Shaping a nanobody to a charged face of an arrestin-like protein

The site on this target, an arrestin-like N-terminal domain-containing protein from an unclassified Picosynechococcus, posed a problem of mixed chemistry. Lysines and arginines dominated it, but acidic and hydrophobic side chains lay among them, so a binder had to cover the greasy parts without stranding any charges. All structures and outcomes here were computed, with no experiment behind them.

Target sequence: MIDLQLEQSQIALSHTLSGEFTWQPDNPDKEPKSAKVSMAWFTEGRGTRDYQTVVSQSIEPERLLKFRQRPFEFQLAVPYDAPLTYNGHMFRLMWEVEVRIVFPGIFRPKEKVTQIIQVVPH

Starting nanobody: EVQLVESGGGLVQPGGSLRLSCAASGRLSTIDSMGWYRQAPGKGRELVAGITIPDGDTGYADSVKGRFTISRDNAKNTLYLQMNSLRPEDTAVYYCAFLDRFSDGDLENNASYWGQGTLVTVSS

Co-folded model of the target and the binder:
Amino acid sequence: MIDLQLEQSQIALSHTLSGEFTWQPDNPDKEPKSAKVSMAWFTEGRGTRDYQTVVSQSIEPERLLKFRQRPFEFQLAVPYDAPLTYNGHMFRLMWEVEVRIVFPGIFRPKEKVTQIIQVVPH
Amino acid sequence: EVQLVESGGGLVQPGGSLRLSCAASGRLSTIDSMGWYRQAPGKGRELVAGITIPDGDTGYADSVKGRFTISRDNAKNTLYLQMNSLRPEDTAVYYCAFLDRFSDGDLENNASYWGQGTLVTVSS
Repeated sequence: MIDLQLEQSQIALSHTLSGEFTWQPDNPDKEPKSAKVSMAWFTEGRGTRDYQTVVSQSIEPERLLKFRQRPFEFQLAVPYDAPLTYNGHMFRLMWEVEVRIVFPGIFRPKEKVTQIIQVVPH
Repeated sequence: EVQLVESGGGLVQPGGSLRLSCAASGRLSTIDSMGWYRQAPGKGRELVAGITIPDGDTGYADSVKGRFTISRDNAKNTLYLQMNSLRPEDTAVYYCAFLDRFSDGDLENNASYWGQGTLVTVSS
């Protein structure tokens, strides 16, 4: 289980989003292979869906084990040339922050959490 | 829509090698993992190898560890499975499958897109 806390749900281009997460493993017998904190935008609506990660941080498994049940603080910079949030009738462009824990072997459920954010002009 | 086409299956002797290919077309930006499955006659479909996107982390079923290698060519949108030291129990139809990040499942439980399969027969 991942508990993700963002300091704000709206951020301007060129600004830095701060947050933290805590991780309580769903299965404590499994050691993680990696974790990632990322910010991405994606589209919804008619036609083809698109997803683009714009910034990410990797977390080594040794740090995850040391900080189990303790907050892991992070900062993600929003590029100045990234697209803005758009919520139209037929088409939406949305943004999310994702925290994802990756385990060895492909037979394990992934542990992840996402939160929607709004990206506005600076 | 994503479309997947497997190739490279065939008849091979025990101890031999084959390389399977999975050509993908369509928009792949929502794909967060890819895998190879196999289904032997009279058996359920099982996941034998997977790879995460974009990180490239891999995982294997115990029955194929050390013998099979999954890999990907980003420029060609092609997923590969190198199968070495083949055994009769590896005889199966092999499928590639891709998982969309917006799906509720994972590769082990439910993939989003499937190929039609390619037959691998390991026999004297």

Numbering runs sequentially along each chain, with no antibody scheme. Every swap was made in the nanobody, and each design was compared with the reference, meaning the best design up to that point.

The first design, F102A, scored far below the reference. The binder's Phe102, in CDR3, had rested against the target's Phe42, Arg49 and Tyr51, and with alanine there the model found no reliable docking. A methyl group presumably could not cover that broad, partly aromatic surface.

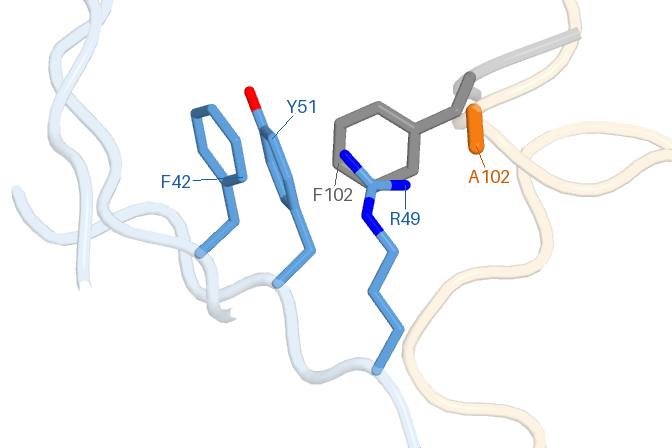
F102A beside the target's Phe42, Arg49 and Tyr51, with the old side chain gray, the new one orange and target residues blue. In every panel, a dashed line is a polar contact in that particular model; a bond that most other predictions lack is treated as absent in the text.

Pairing D106P with E108R in CDR3 left predicted affinity about level. Proline only grazed the target's Arg108, as aspartate had, and the binder's new Arg108 lay against the target's Phe107 just like the glutamate before it. That contact seemed indifferent to charge.

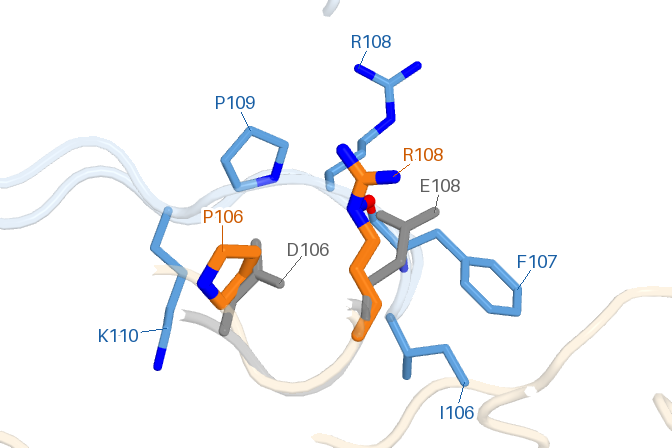
E108R and D106P near the target's Ile106, Phe107 and Arg108.

S29N, T30E, R101Y and G105T together were predicted to diminish binding sharply, and no trustworthy complex emerged. In CDR1, Ser29 had hydrogen-bonded to the target's Asp50 and the backbone of Tyr51, while Thr30 leaned on Arg49 and Asp50. In CDR3, Arg101 had packed and hydrogen-bonded with the target's Tyr51 and formed a salt bridge with Glu98, whereas the binder's Gly105 made little contact. No single swap could be blamed.

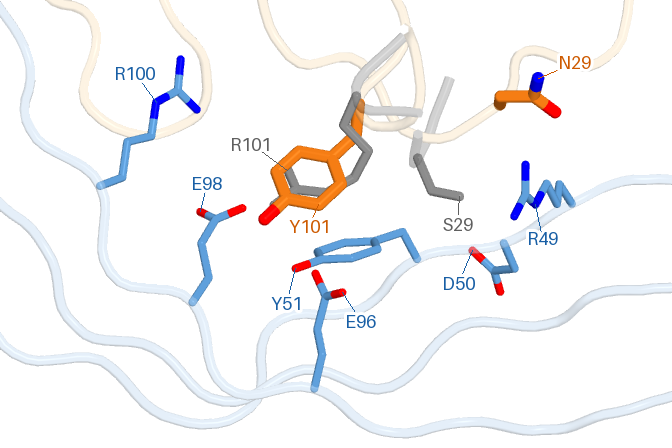
R101Y and S29N, laid onto the earlier pose, near the target's Asp50, Tyr51 and Glu98.

A design with D32E, S33E, D106P and N110G came out roughly even in the prediction. In CDR1, Glu32 kept the aspartate's salt bridge to the target's Arg100 and traded Lys110 for Lys112, but also approached the like-charged Glu98. Pro106 settled against the target's Phe107 and Arg108, and binder positions 33 and 110 still had no lasting contact.

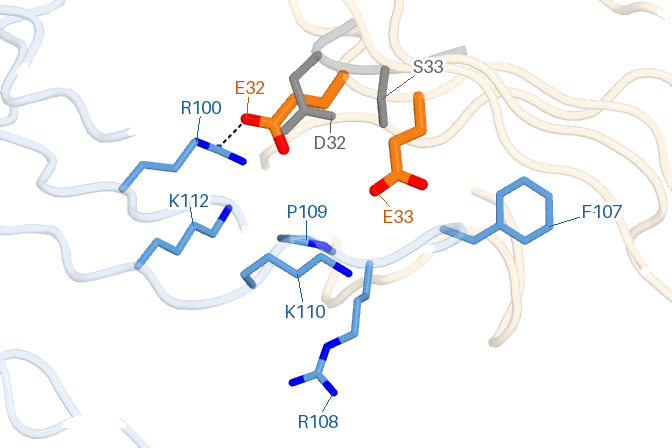
D32E and S33E near the target's Arg100, Lys110 and Lys112.

With D32W alone, the nanobody was much less likely to bind, by the model. Asp32 had paired with the target's Arg100 and Lys110, and the tryptophan version could not be placed with confidence. Since glutamate had been tolerated, lost charge, added bulk or both were the likely cause.

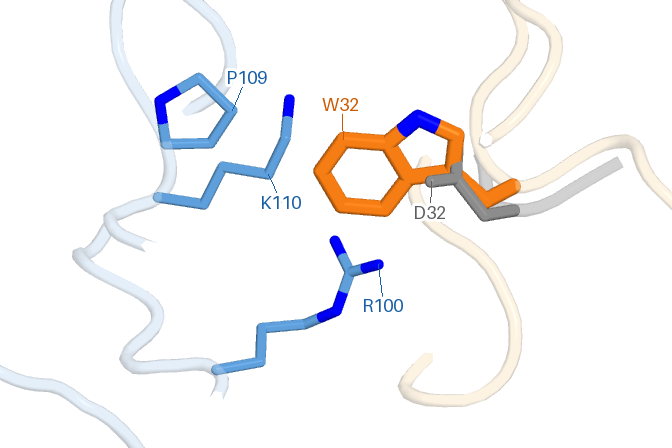
D32W beside the target's Arg100 and Lys110.

Predicted affinity decreased steeply with R101Y and F102Y, and the docking became uncertain. Tyrosine at 101 could not reproduce the salt bridge to the target's Glu98, and at 102 it added a hydroxyl to the ring that had met Phe42, Arg49 and Tyr51. Either might have been responsible.

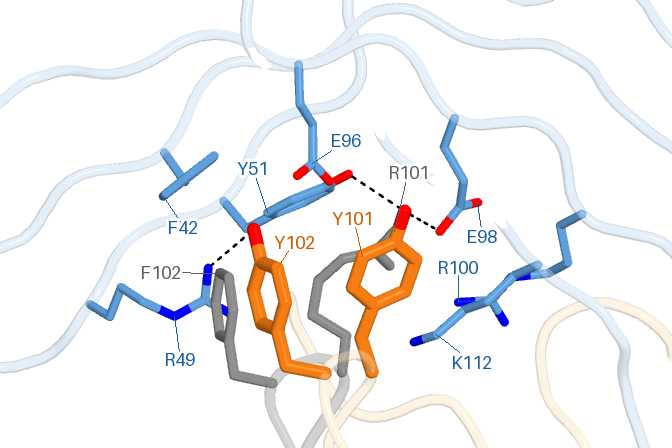
R101Y and F102Y among the target's Phe42, Arg49, Tyr51 and Glu98.

G50H with R101E fell far behind in the prediction, without a dependable pose. Gly50, in CDR2, had only brushed the target's Ile106, and histidine might have crowded it. Glutamate at 101 would have faced the target's Glu98 with the same charge, though the design did not separate these effects.

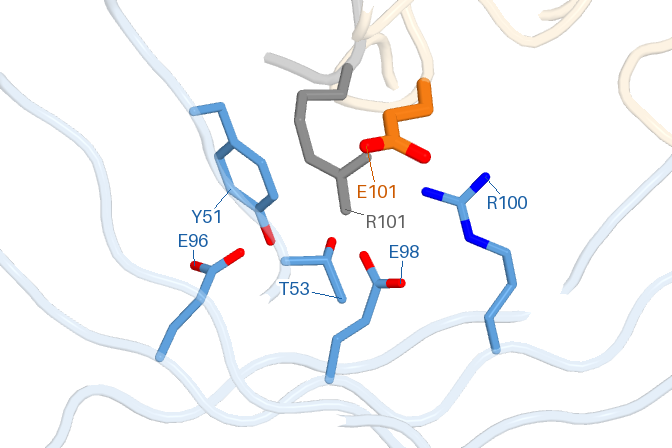
R101E near the target's Tyr51, Glu96, Glu98 and Arg100.

E108W scored about the same as the reference. Glutamate had touched the target's Phe107, while tryptophan spread across Ile106, Phe107, Arg108 and Pro109. The backbone hydrogen bond from the binder's Arg101 to the target's Lys112 disappeared, and the wider coverage brought no net gain.

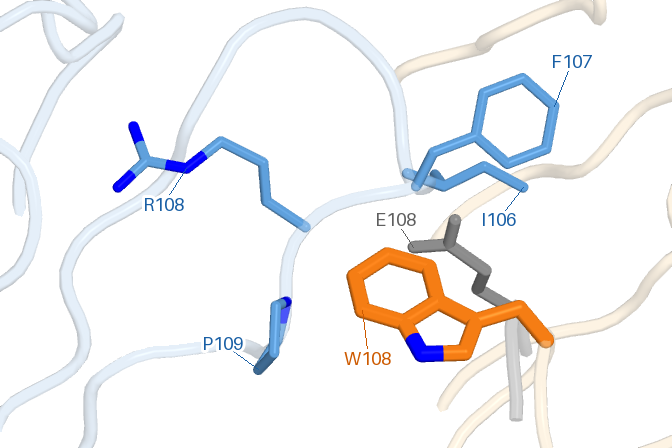
E108W against the target's Ile106, Phe107, Arg108 and Pro109.

T52D and G59D, both in CDR2, were predicted to boost binding, and this design became the reference. Thr52 had lacked a steady partner, but Asp52 formed a salt bridge with the target's Arg100. Where glycine had skimmed the target's Gly105 and Ile106, Asp59 packed against them and hydrogen-bonded to the Gly105 backbone. The binder's Pro54 and Asp55 also gained hydrogen bonds, to the target's Lys36 and Ser34 respectively. Acids plausibly suited this basic region, but the credit could not be divided.

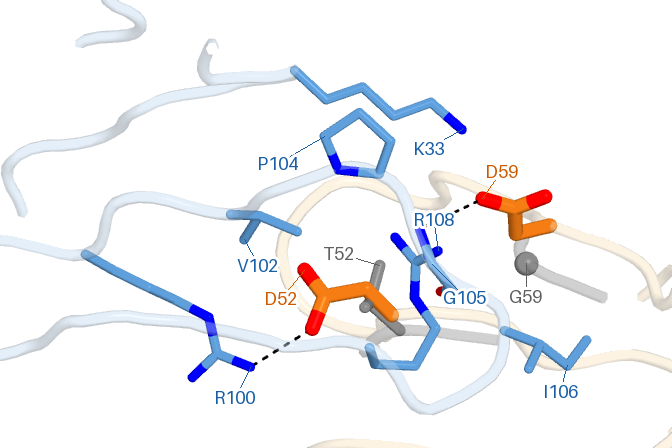
G59D and T52D near the target's Arg100, Gly105 and Ile106.

The combination of T30P, I51V, D57N and F102N scored far below the new reference. Asn102 lost hold of the target's Phe42, Arg49 and Tyr51, and Pro30 took over that patch, while the binder's Ser29 lost its hydrogen bonds. Asn57 gave up salt bridges to the target's Lys33 and Arg108 for a backbone hydrogen bond, and Val51 remained peripheral. The result fitted a need for Phe102 without isolating it.

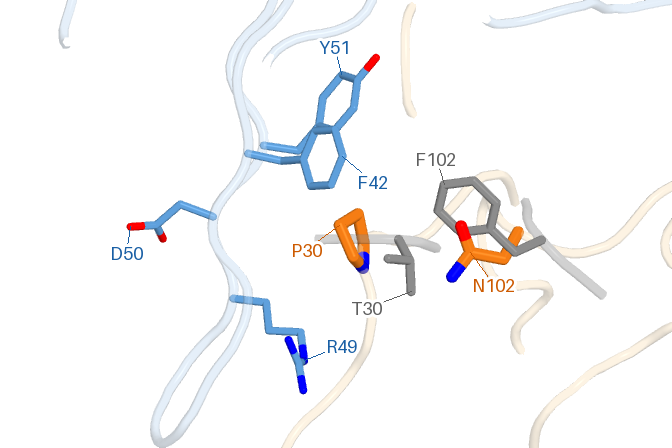
T30P and F102N near the target's Phe42, Arg49 and Tyr51, with the old binder laid onto the new pose.

P54A, D55E, R101L and F102G greatly decreased predicted affinity and left no credible complex. The first two swaps altered CDR2 residues that had held the target's Lys36. The others removed the charge facing Glu98 and the ring covering Phe42 and Tyr51. Judging by F102A, losing that ring might have been enough.

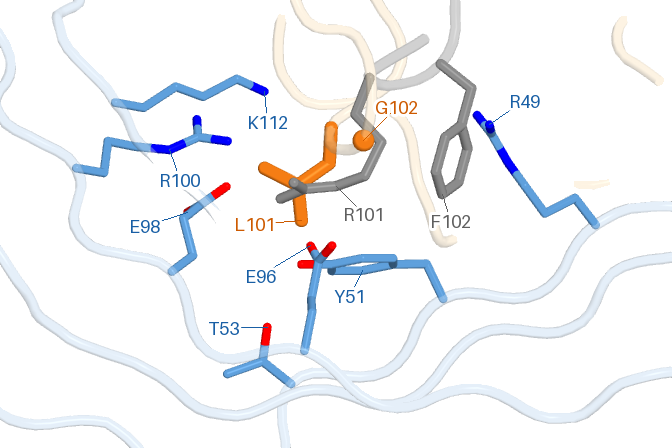
R101L and F102G near the target's Arg49, Tyr51 and Glu98.

G50V came out ahead in the prediction and was carried forward. Glycine had hardly reached the target's Ile106 and Arg108, whereas valine packed against both, probably filling a gap with its compact hydrophobic side chain. The binder's Asp52 switched its salt bridge from the target's Arg100 to Arg108, which Asp59 now paired with too.

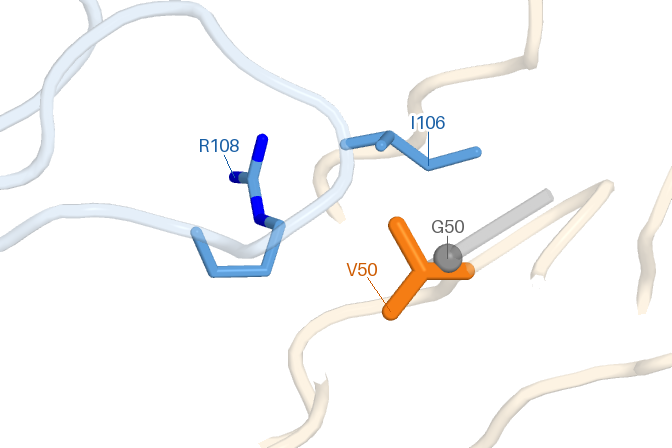
G50V against the target's Ile106 and Arg108.

On its own, E108R made no appreciable difference to predicted binding. Arginine again lay against the target's Phe107, as glutamate had. The binder's Asp32 lost its salt bridge to the target's Lys110, at no evident net cost.

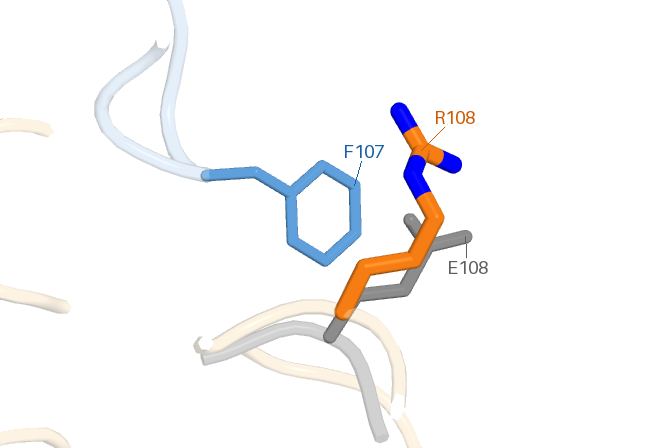
E108R beside the target's Phe107.

A design combining D32E, D52T, T58D and E108R scored above the reference and replaced it. Glu32 preserved the pairing with the target's Arg100 and Lys110, and the binder's Arg108 stayed on the target's Phe107. The restored Thr52 packed against the target's Arg108 without a salt bridge. The backbone hydrogen bond at position 58 moved from the target's Lys33 to its Arg108, and Asp59 gained a hydrogen bond to the target's Ile106 backbone. The improvement may have come from a better seating of CDR2, but no swap was shown to cause it.

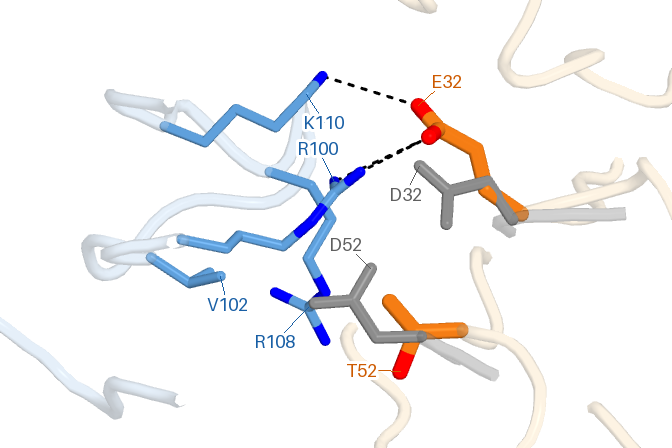
D32E and D52T near the target's Arg100, Arg108 and Lys110.

T30R made binding less likely, by the model. Threonine had touched the target's Arg49 and Asp50, but arginine kept only Arg49, and the binder's Asp59 lost its hydrogen bond to the target's Ile106. A long, positive side chain beside another arginine was probably a poor fit.

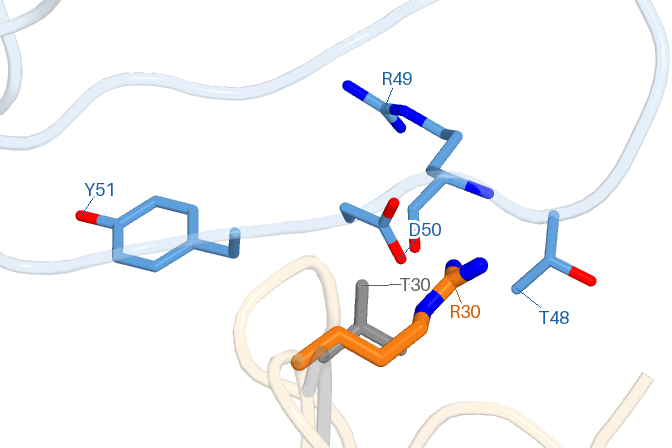
T30R near the target's Arg49 and Asp50.

D59G with R108A left predicted affinity essentially unchanged, so the reference stood. Ala108 still touched the target's Phe107. Gly59, however, gave up the aspartate's hydrogen bond to the target's Ile106 and salt bridge to its Arg108. The contacts did not explain why that cost so little, and the result cautioned against crediting Asp59 with the earlier gain.

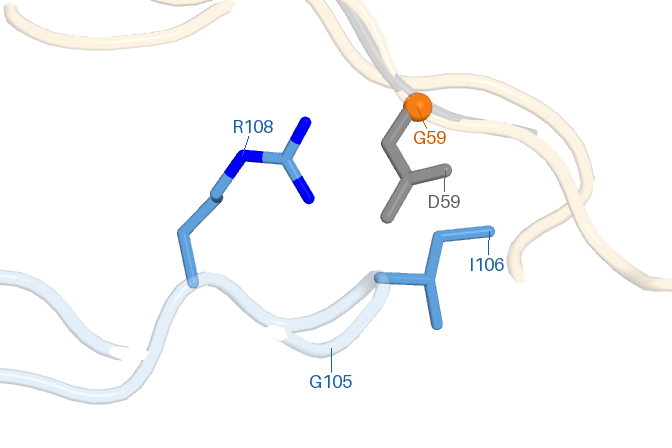
D59G near the target's Gly105, Ile106 and Arg108.

The best design overall carried D32E, G50V, T58D, G59D and E108R, with position 52 back to threonine. It scored far above the starting nanobody, and its interface was predicted with confidence.

Final nanobody: EVQLVESGGGLVQPGGSLRLSCAASGRLSTIESMGWYRQAPGKGRELVAVITIPDGDDDYADSVKGRFTISRDNAKNTLYLQMNSLRPEDTAVYYCAFLDRFSDGDLRNNASYWGQGTLVTVSS

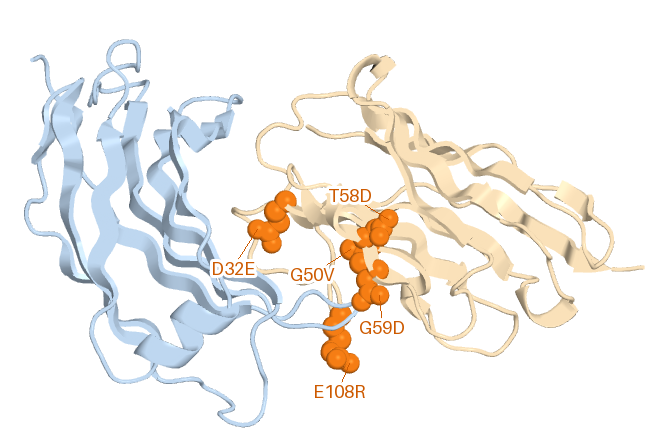
The final complex, with the target pale blue, the binder pale orange and side chains that differ from the start as orange spheres.

The predictions favored phenylalanine at binder position 102, covering the target's Phe42, Arg49 and Tyr51, and an acid at 32, facing Arg100 and Lys110. They also favored keeping Arg101 opposite the target's Glu98 and Tyr51, though it was never swapped alone. A compact hydrophobe, valine at 50, suited the target's Ile106 and Arg108. Small polar residues at 29 and 30 and an acidic CDR2 near the target's Lys33, Lys36 and Arg108 accompanied the best results, but Asp52 and Asp59 each appeared dispensable, and binder position 108 accepted varied sizes and charges. By the model, the things to avoid were stripping the ring from 102, putting a bulky neutral residue at 32 and placing arginine at 30.